# Pairing with an Exposed Strand: A Minibinder on a Recombinase Domain

## The site and the starting design

The target is a recombinase family protein from Brevibacillus, a member of a family of enzymes that cut and rejoin DNA. The site poses a mixed chemical problem. One target strand, Val35 to Asn41, offers backbone groups that want hydrogen-bonding partners, along with the greasy side chains of Ile36, Phe37 and Phe38. Beside it, a helix presents Ala55 and Val59 among the acids Asp51 and Glu58, while Lys13 and Lys34 add positive charge. A binder must cover the greasy parts without burying charge unpaired.

Target sequence: MKMIGVYSRTATKDEEAIKLQKEKCLMLIEKGRKVIFFTDNGVSGLENDRDGIAAMFEVARHNALERVIAVEPSRFSRDTNELSRIESDLRKYGVIIQYADTSTSDTVLLH

Starting minibinder: MEEEIRKKIEELEPEFNPTFEFSKDDGGDYILEGEIKSPDGILTISVKFTTKDGEDIIEIIDFLSKFAKIIKELEKRR

Structures and binding effects alike are computed here; none has been measured.

The starting design, the first template, lays its third strand along the target strand and its second helix across Met1, Met3 and the target helix. A loop around binder residue 42 leads into the pairing strand.

## The pairing strand

The first step makes four mutations: lysine 37 to leucine, serine 46 to threonine, lysine 48 to glutamine and aspartate 56 to histidine. In the template, binder Lys37 forms a salt bridge with target Glu15, and Asp56, on the helix, forms one with target Lys34. On the strand, Ser46 and Lys48 make backbone hydrogen bonds with Phe37 and Val35. The variant ranks far worse, and the template stays. The model cannot place it reliably on the target, so its new contacts are unknown. The loss of two opposite-charge pairs may contribute, but the four mutations cannot be separated.

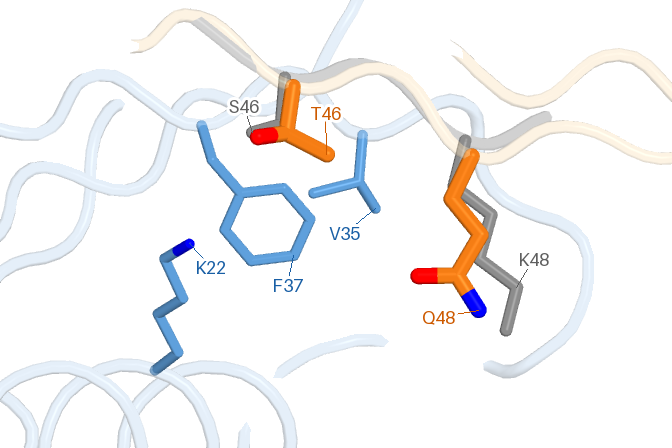
Serine 46 to threonine and lysine 48 to glutamine, near target Lys22, Val35 and Phe37; the old side chains are gray, the new ones orange and the target's residues blue. The close-ups each come from a single predicted structure, whose polar contacts are dashed; the text follows the consensus of the predictions, so the two can differ.

The next step changes isoleucine 45 to phenylalanine and lysine 48 to methionine. Ile45 sits mid-strand against target Ile36, Phe38 and Ala55; Lys48 again contributes its backbone bond to Val35. The predicted effect is strongly negative, and the template is kept. Again no dependable placement emerges. Phenylalanine is bulkier than isoleucine and may not fit the same pocket, though the partner mutation leaves this open.

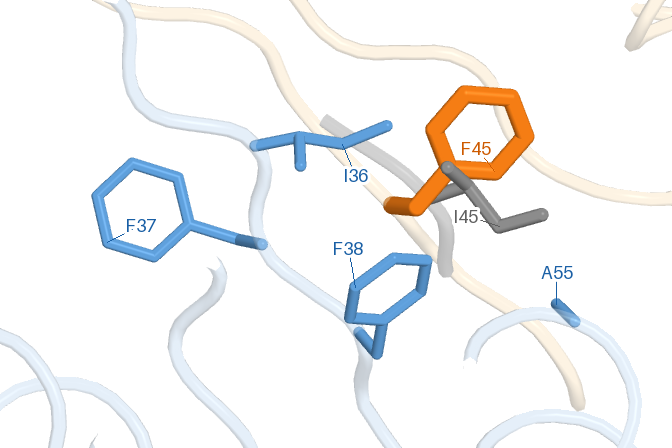
Isoleucine 45 to phenylalanine, with target Ile36, Phe37, Phe38 and Ala55.

## The loop leading into the strand

Here isoleucine 42 becomes glutamine and valine 47 becomes phenylalanine. Ile42 lies against target Asp40 and Val43 and shares a backbone hydrogen bond with Asn41; Val47 covers Ile36. This variant is expected to be a much weaker binder, so the template does not change. Gln42 keeps the backbone bond and Val43 but leaves Asp40, and Phe47 still covers Ile36. Elsewhere, the salt bridge from binder Lys37 to target Glu15 disappears, which may account for part of the loss.

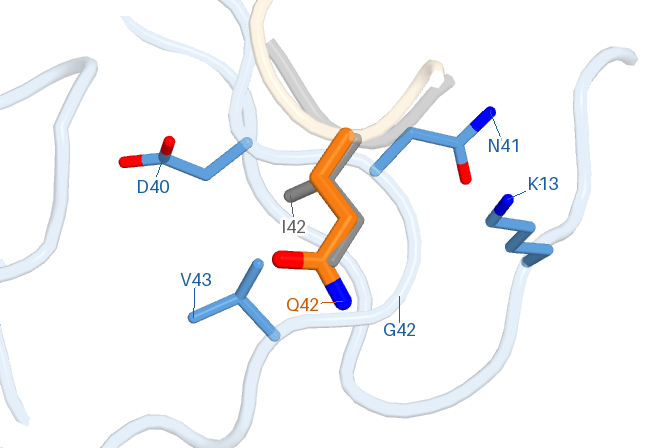
Isoleucine 42 to glutamine, with target Lys13, Asp40, Asn41, Gly42 and Val43.

At the same loop position, isoleucine 42 now becomes lysine, and serine 46 becomes alanine. The old residues have the roles already described: Ile42 at Asp40, Asn41 and Val43, and Ser46 at Phe37. The calculation favors this pair, and the variant becomes the new template. Lys42 retains the backbone bond to Asn41 and the contact with Val43, while Ala46 keeps both its backbone bond and its packing against Phe37. At the end of the chain, binder Arg78 now reaches Asp49 and forms a salt bridge with Asp51. That new pairing of opposite charges is a likely contributor, but neither mutation can be credited alone.

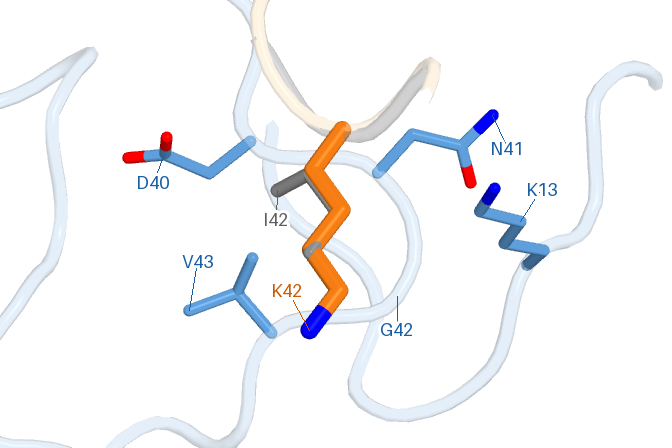
Isoleucine 42 to lysine, with target Lys13, Asp40, Asn41, Gly42 and Val43.

Four mutations follow: glycine 41 to leucine, lysine 42 to alanine, alanine 46 to threonine and phenylalanine 63 to tyrosine. Gly41 makes only slight contact with target Lys13 and Asn41, Lys42 and Ala46 hold the places just described, and Phe63 rests on Glu58 and Val59 from the binder's helix. The result ranks far worse, leaving the template as it was. No trustworthy arrangement is predicted, and the contacts cannot show which mutation matters most.

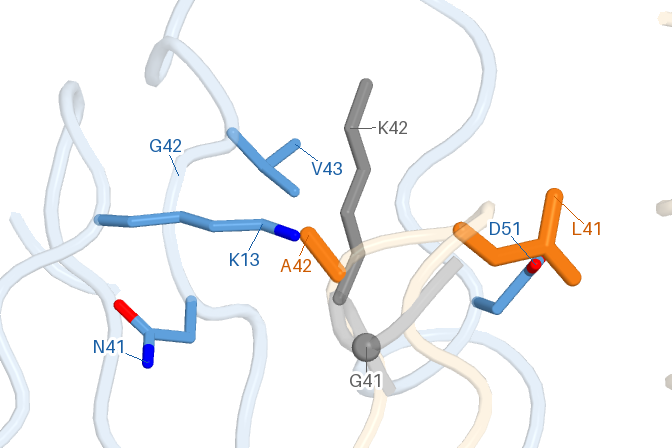
Lysine 42 to alanine and glycine 41 to leucine, laid onto the earlier design's pose, with target Lys13, Asn41, Gly42, Val43 and Asp51.

## The strand center and its neighbors

Next, alanine 46 becomes threonine and aspartate 56 becomes asparagine. Ala46 pairs with and covers Phe37; Asp56 now touches only Met1. The calculation disfavors the variant heavily, and it is set aside. The binder settles in a different pose, in which neither new residue keeps a lasting contact with the target. Threonine is bulkier than alanine beside Phe37, which may disturb the pairing, but asparagine changes at the same time.

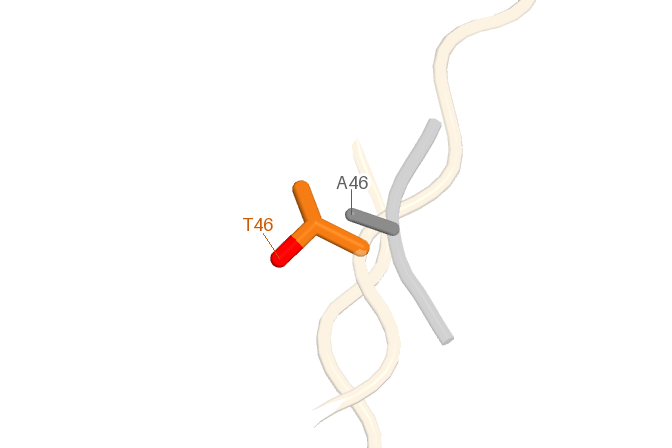
Alanine 46 to threonine, with the old binder laid onto the new pose; no target residue is close enough to be drawn.

Lysine 42 to leucine and alanine 46 to histidine come together in the following step. Their starting contacts are Asn41 and Val43 for the lysine, Phe37 for the alanine. A large drop is predicted, so the template stands. Curiously, both new residues keep their predecessors' contacts. The change lies nearby: binder Asp40 loses its backbone bond to target Lys13 and comes close to target Asp51, where two negative charges would be expected to repel.

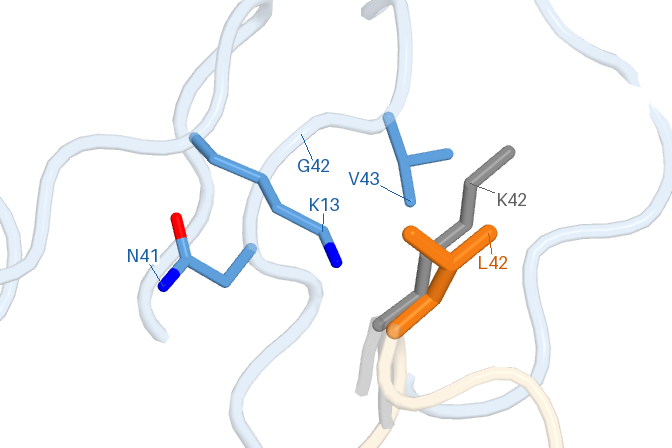
Lysine 42 to leucine, with target Lys13, Asn41, Gly42 and Val43.

The next variant carries lysine 42 to isoleucine, alanine 46 to serine, threonine 51 to serine and lysine 66 to proline. Lys42 and Ala46 act as before; Thr51 only grazes target Lys34, and Lys66 sits on the helix near the like charge of target Arg61. It ranks far worse and is not carried forward. Ile42 keeps the bond to Asn41 but loses Val43, while Ser46 preserves both contacts with Phe37. On the helix, Phe67 leaves Ala54 and Ala55, and Phe63 shifts toward Met1 and Met3. Proline commonly disrupts helices, a plausible reason for that movement.

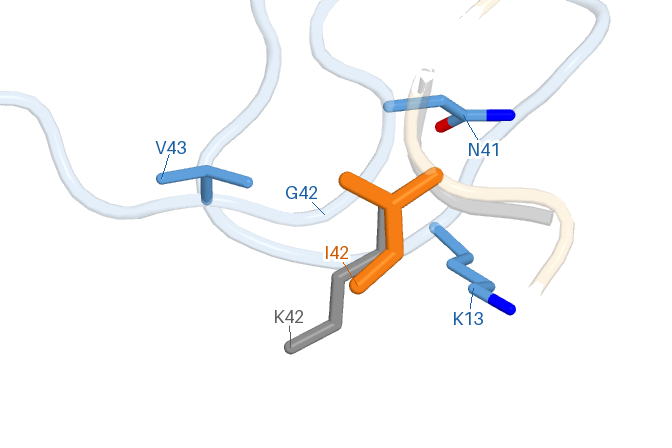
Lysine 42 to isoleucine, with target Lys13, Asn41, Gly42 and Val43.

## From loop to helix

Aspartate 40 to leucine and isoleucine 60 to threonine are tested as a pair. Binder Asp40 makes a backbone hydrogen bond to Lys13 from the loop, and Ile60 covers Met3 from the helix. The predicted effect is negative, and large; the template remains. The pose shifts, Leu40 has no lasting contact, and Thr60 only brushes Met1 and Lys34. Lys42 also loses Asn41 and Val43. Threonine is smaller and more polar than isoleucine, so it probably covers the methionines less well.

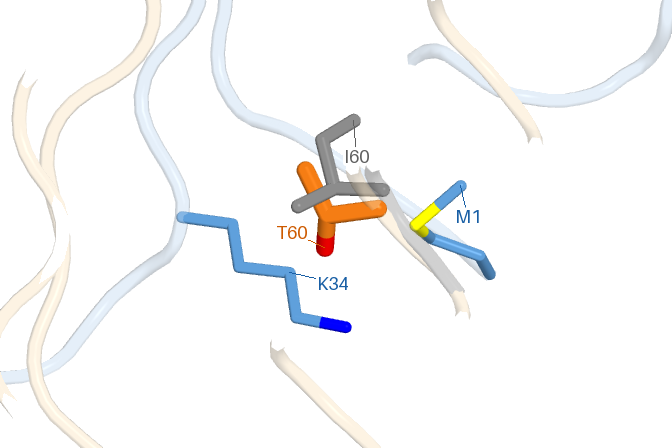
Isoleucine 60 to threonine, with the old binder laid onto the new pose and target Met1 and Lys34 drawn.

Another four mutations span loop, strand and helix: glycine 41 to serine, alanine 46 to lysine, valine 47 to isoleucine and phenylalanine 67 to glutamine. Gly41 lies lightly by Lys13 and Asn41, Ala46 pairs with Phe37, Val47 covers Ile36, and Phe67 rests on Ala54, Ala55 and Glu58. This one, too, is expected to bind far more weakly, and the template is unchanged. Its placement is unreliable. Exchanging an aromatic ring for a polar chain at 67 may weaken the greasy contact, though three other mutations share the result.

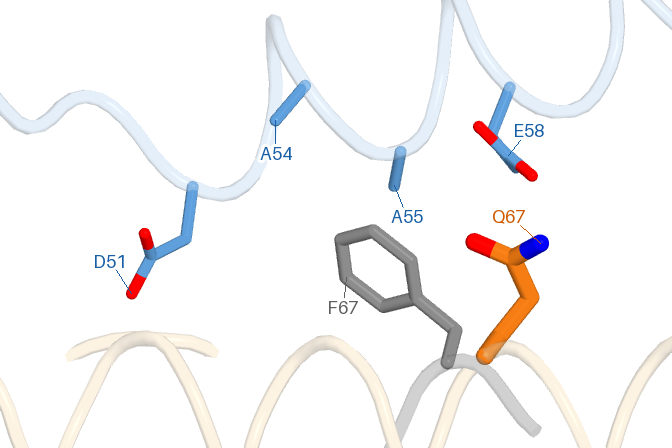
Phenylalanine 67 to glutamine, laid onto the earlier design's pose, with target Asp51, Ala54, Ala55 and Glu58.

## The end of the strand and the acidic patch

In this step glutamate 15 becomes tyrosine, phenylalanine 49 leucine, isoleucine 71 glutamine and leucine 74 isoleucine. Binder Glu15 and Leu74 have no steady contact with the target. Phe49 covers Met1 and Lys34 at the strand's end, and Ile71 lies against Asp51. The variant ranks better and becomes the template. Tyr15 and Ile74 still touch nothing steadily, and Leu49 keeps only Lys34. Gln71 stays against Asp51 and adds a hydrogen bond to it. A polar side chain suits an acid better than a greasy one, a likely part of the gain, even as Phe67 gives up Ala54 and Glu58.

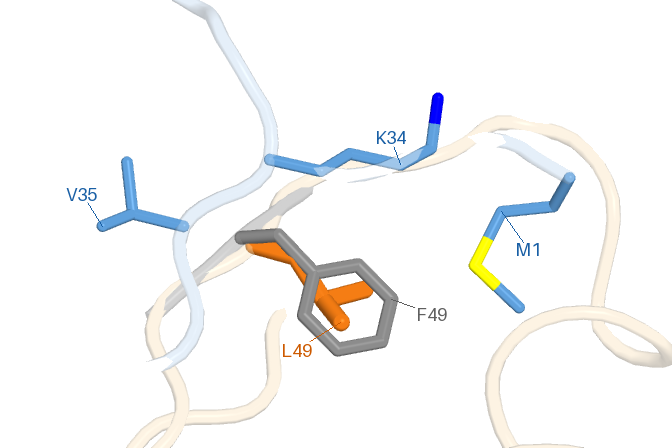
Phenylalanine 49 to leucine, with target Met1, Lys34 and Val35.

Alanine 46 to serine now joins phenylalanine 67 to leucine. Ala46 still pairs with Phe37, and Phe67 rests on Ala55. The calculation places the variant plainly below the template, which is retained. Ser46 reproduces the alanine's contacts, whereas Leu67 moves to Glu58 and Val59, and Ile45 loses Phe38. Leucine lacks the broad aromatic ring of phenylalanine, which may explain the poorer cover.

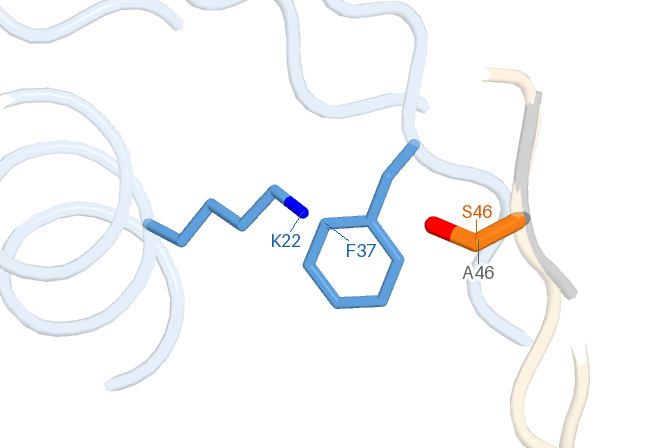
Alanine 46 to serine, with target Lys22 and Phe37.

Leucine 49 to methionine and aspartate 56 to alanine come next. Leu49 lies against Lys34, Asp56 against Met1. The variant ranks about level with the template, which is kept. Met49 and Ala56 hold the same contacts, while Glu59 loses its own with Met1. Leucine and methionine are both greasy and similar in size, consistent with so little change.

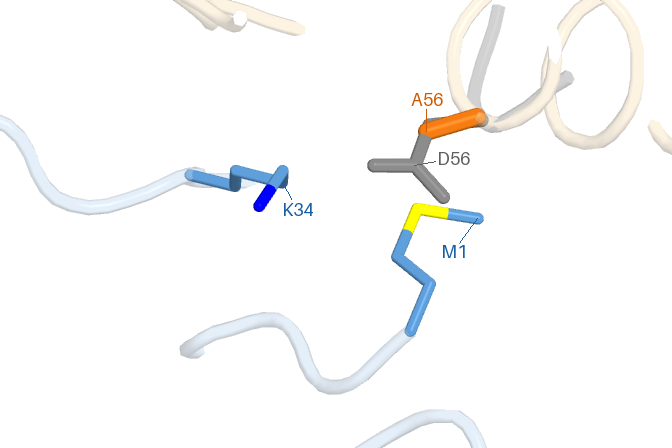
Aspartate 56 to alanine, with target Met1 and Lys34.

## Both ends of the strand and the helix

Leucine 43 to phenylalanine, lysine 48 to glutamate, leucine 49 to asparagine and arginine 78 to serine form the next set. Leu43 covers Asp51, Lys48 pairs with Val35, Leu49 touches Lys34, and Arg78 holds its salt bridge with Asp51. The predicted effect is strongly negative, so the template persists. Phe43 actually reaches more of the target, adding Gly52 and Ala55; Glu48 keeps its backbone bond and touches Phe37, and Asn49 stays on Lys34. Ser78, however, has no steady contact. Losing the charge pair with Asp51 is a reasonable suspect.

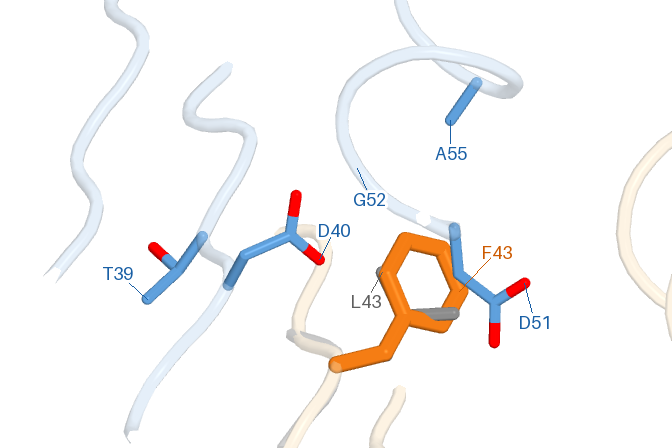
Leucine 43 to phenylalanine, with target Thr39, Asp40, Asp51, Gly52 and Ala55.

Two helix positions change together: aspartate 56 to tyrosine and glutamine 71 to asparagine. Asp56 touches Met1, and Gln71 hydrogen-bonds to Asp51. This combination is disfavored, and the template holds its place. Tyr56 gains a hydrogen bond to the backbone of Met1 and contact with Lys34, but Asn71 barely meets Asp51. Asparagine is shorter than glutamine, so it may simply not reach.

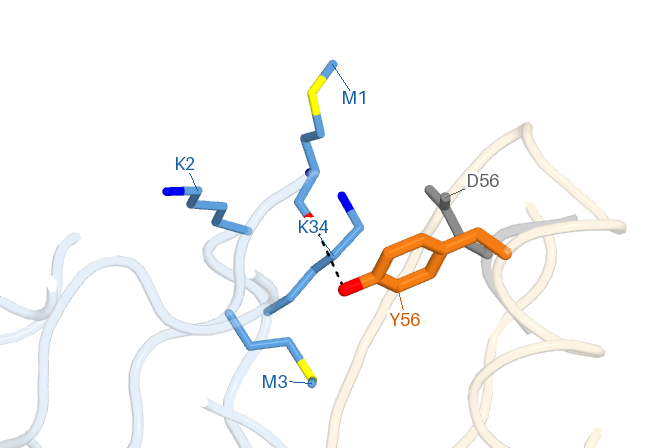
Aspartate 56 to tyrosine, with target Met1, Lys2, Met3 and Lys34.

Lysine 37 to phenylalanine, leucine 43 to tyrosine, isoleucine 45 to methionine and phenylalanine 63 to tyrosine make up another set. Lys37 now only skims target Glu15; Leu43 covers Asp51, Ile45 sits among Ile36, Phe38 and Ala55, and Phe63 rests on Glu58 and Val59. The variant ranks far worse than the template, which is unchanged. With no reliable placement, the contacts do not explain which mutation does the harm.

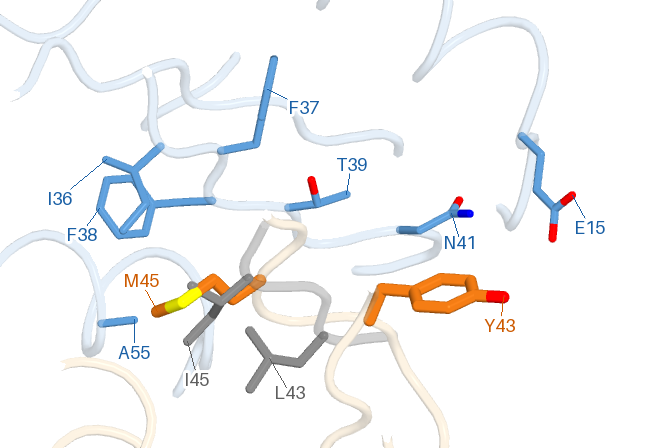
Isoleucine 45 to methionine and leucine 43 to tyrosine, with target Glu15, Ile36, Phe37, Phe38, Thr39, Asn41 and Ala55.

## The finished interface

The overall best is the template set by the step that introduced Tyr15, Leu49, Gln71 and Ile74, on top of the earlier Lys42 and Ala46. It is predicted to be a far stronger binder than the starting design.

Final minibinder: MEEEIRKKIEELEPYFNPTFEFSKDDGGDYILEGEIKSPDGKLTIAVKLTTKDGEDIIEIIDFLSKFAKIQKEIEKRR

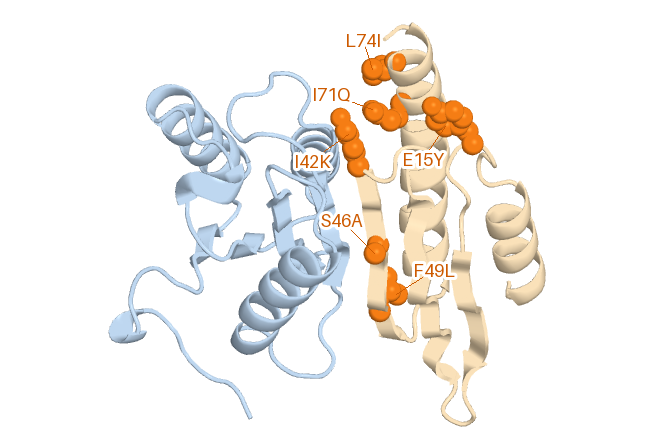
The whole final complex, with the target pale blue, the binder pale orange and the side chains that differ from the start shown as orange spheres.

## What this target wants from a binder

The predictions favor a strand that pairs with the target's Val35 to Asn41, carried by binder residues 42 to 48. Within it, position 45 favors isoleucine against Ile36, Phe38 and Ala55, and position 47 favors valine; larger or differently shaped greasy replacements all accompany large losses. Position 46, beside Phe37, appears to want a small side chain. Alanine is part of an improvement, while every variant with threonine, histidine or lysine there falls far behind, always with other mutations present.

At position 42, lysine is the favored choice over isoleucine, leucine, alanine and glutamine, though never tested alone. At position 49, leucine and methionine look interchangeable.

On the helix, greasy side chains at 60, 63 and 67 cover Met1, Met3, Ala55, Glu58 and Val59, and the aromatic ring at 67 seems worth keeping. Position 56 is more forgiving, since alanine there costs nothing visible alongside methionine 49. Asp51 calls for partners that suit an acid: glutamine at 71, long enough to reach it, and arginine at 78.

The things to avoid are bulk beside Phe37, proline in the helix, and loss of the partners of Asp51. Because every step combines mutations, these remain computed tendencies, best tested one residue at a time.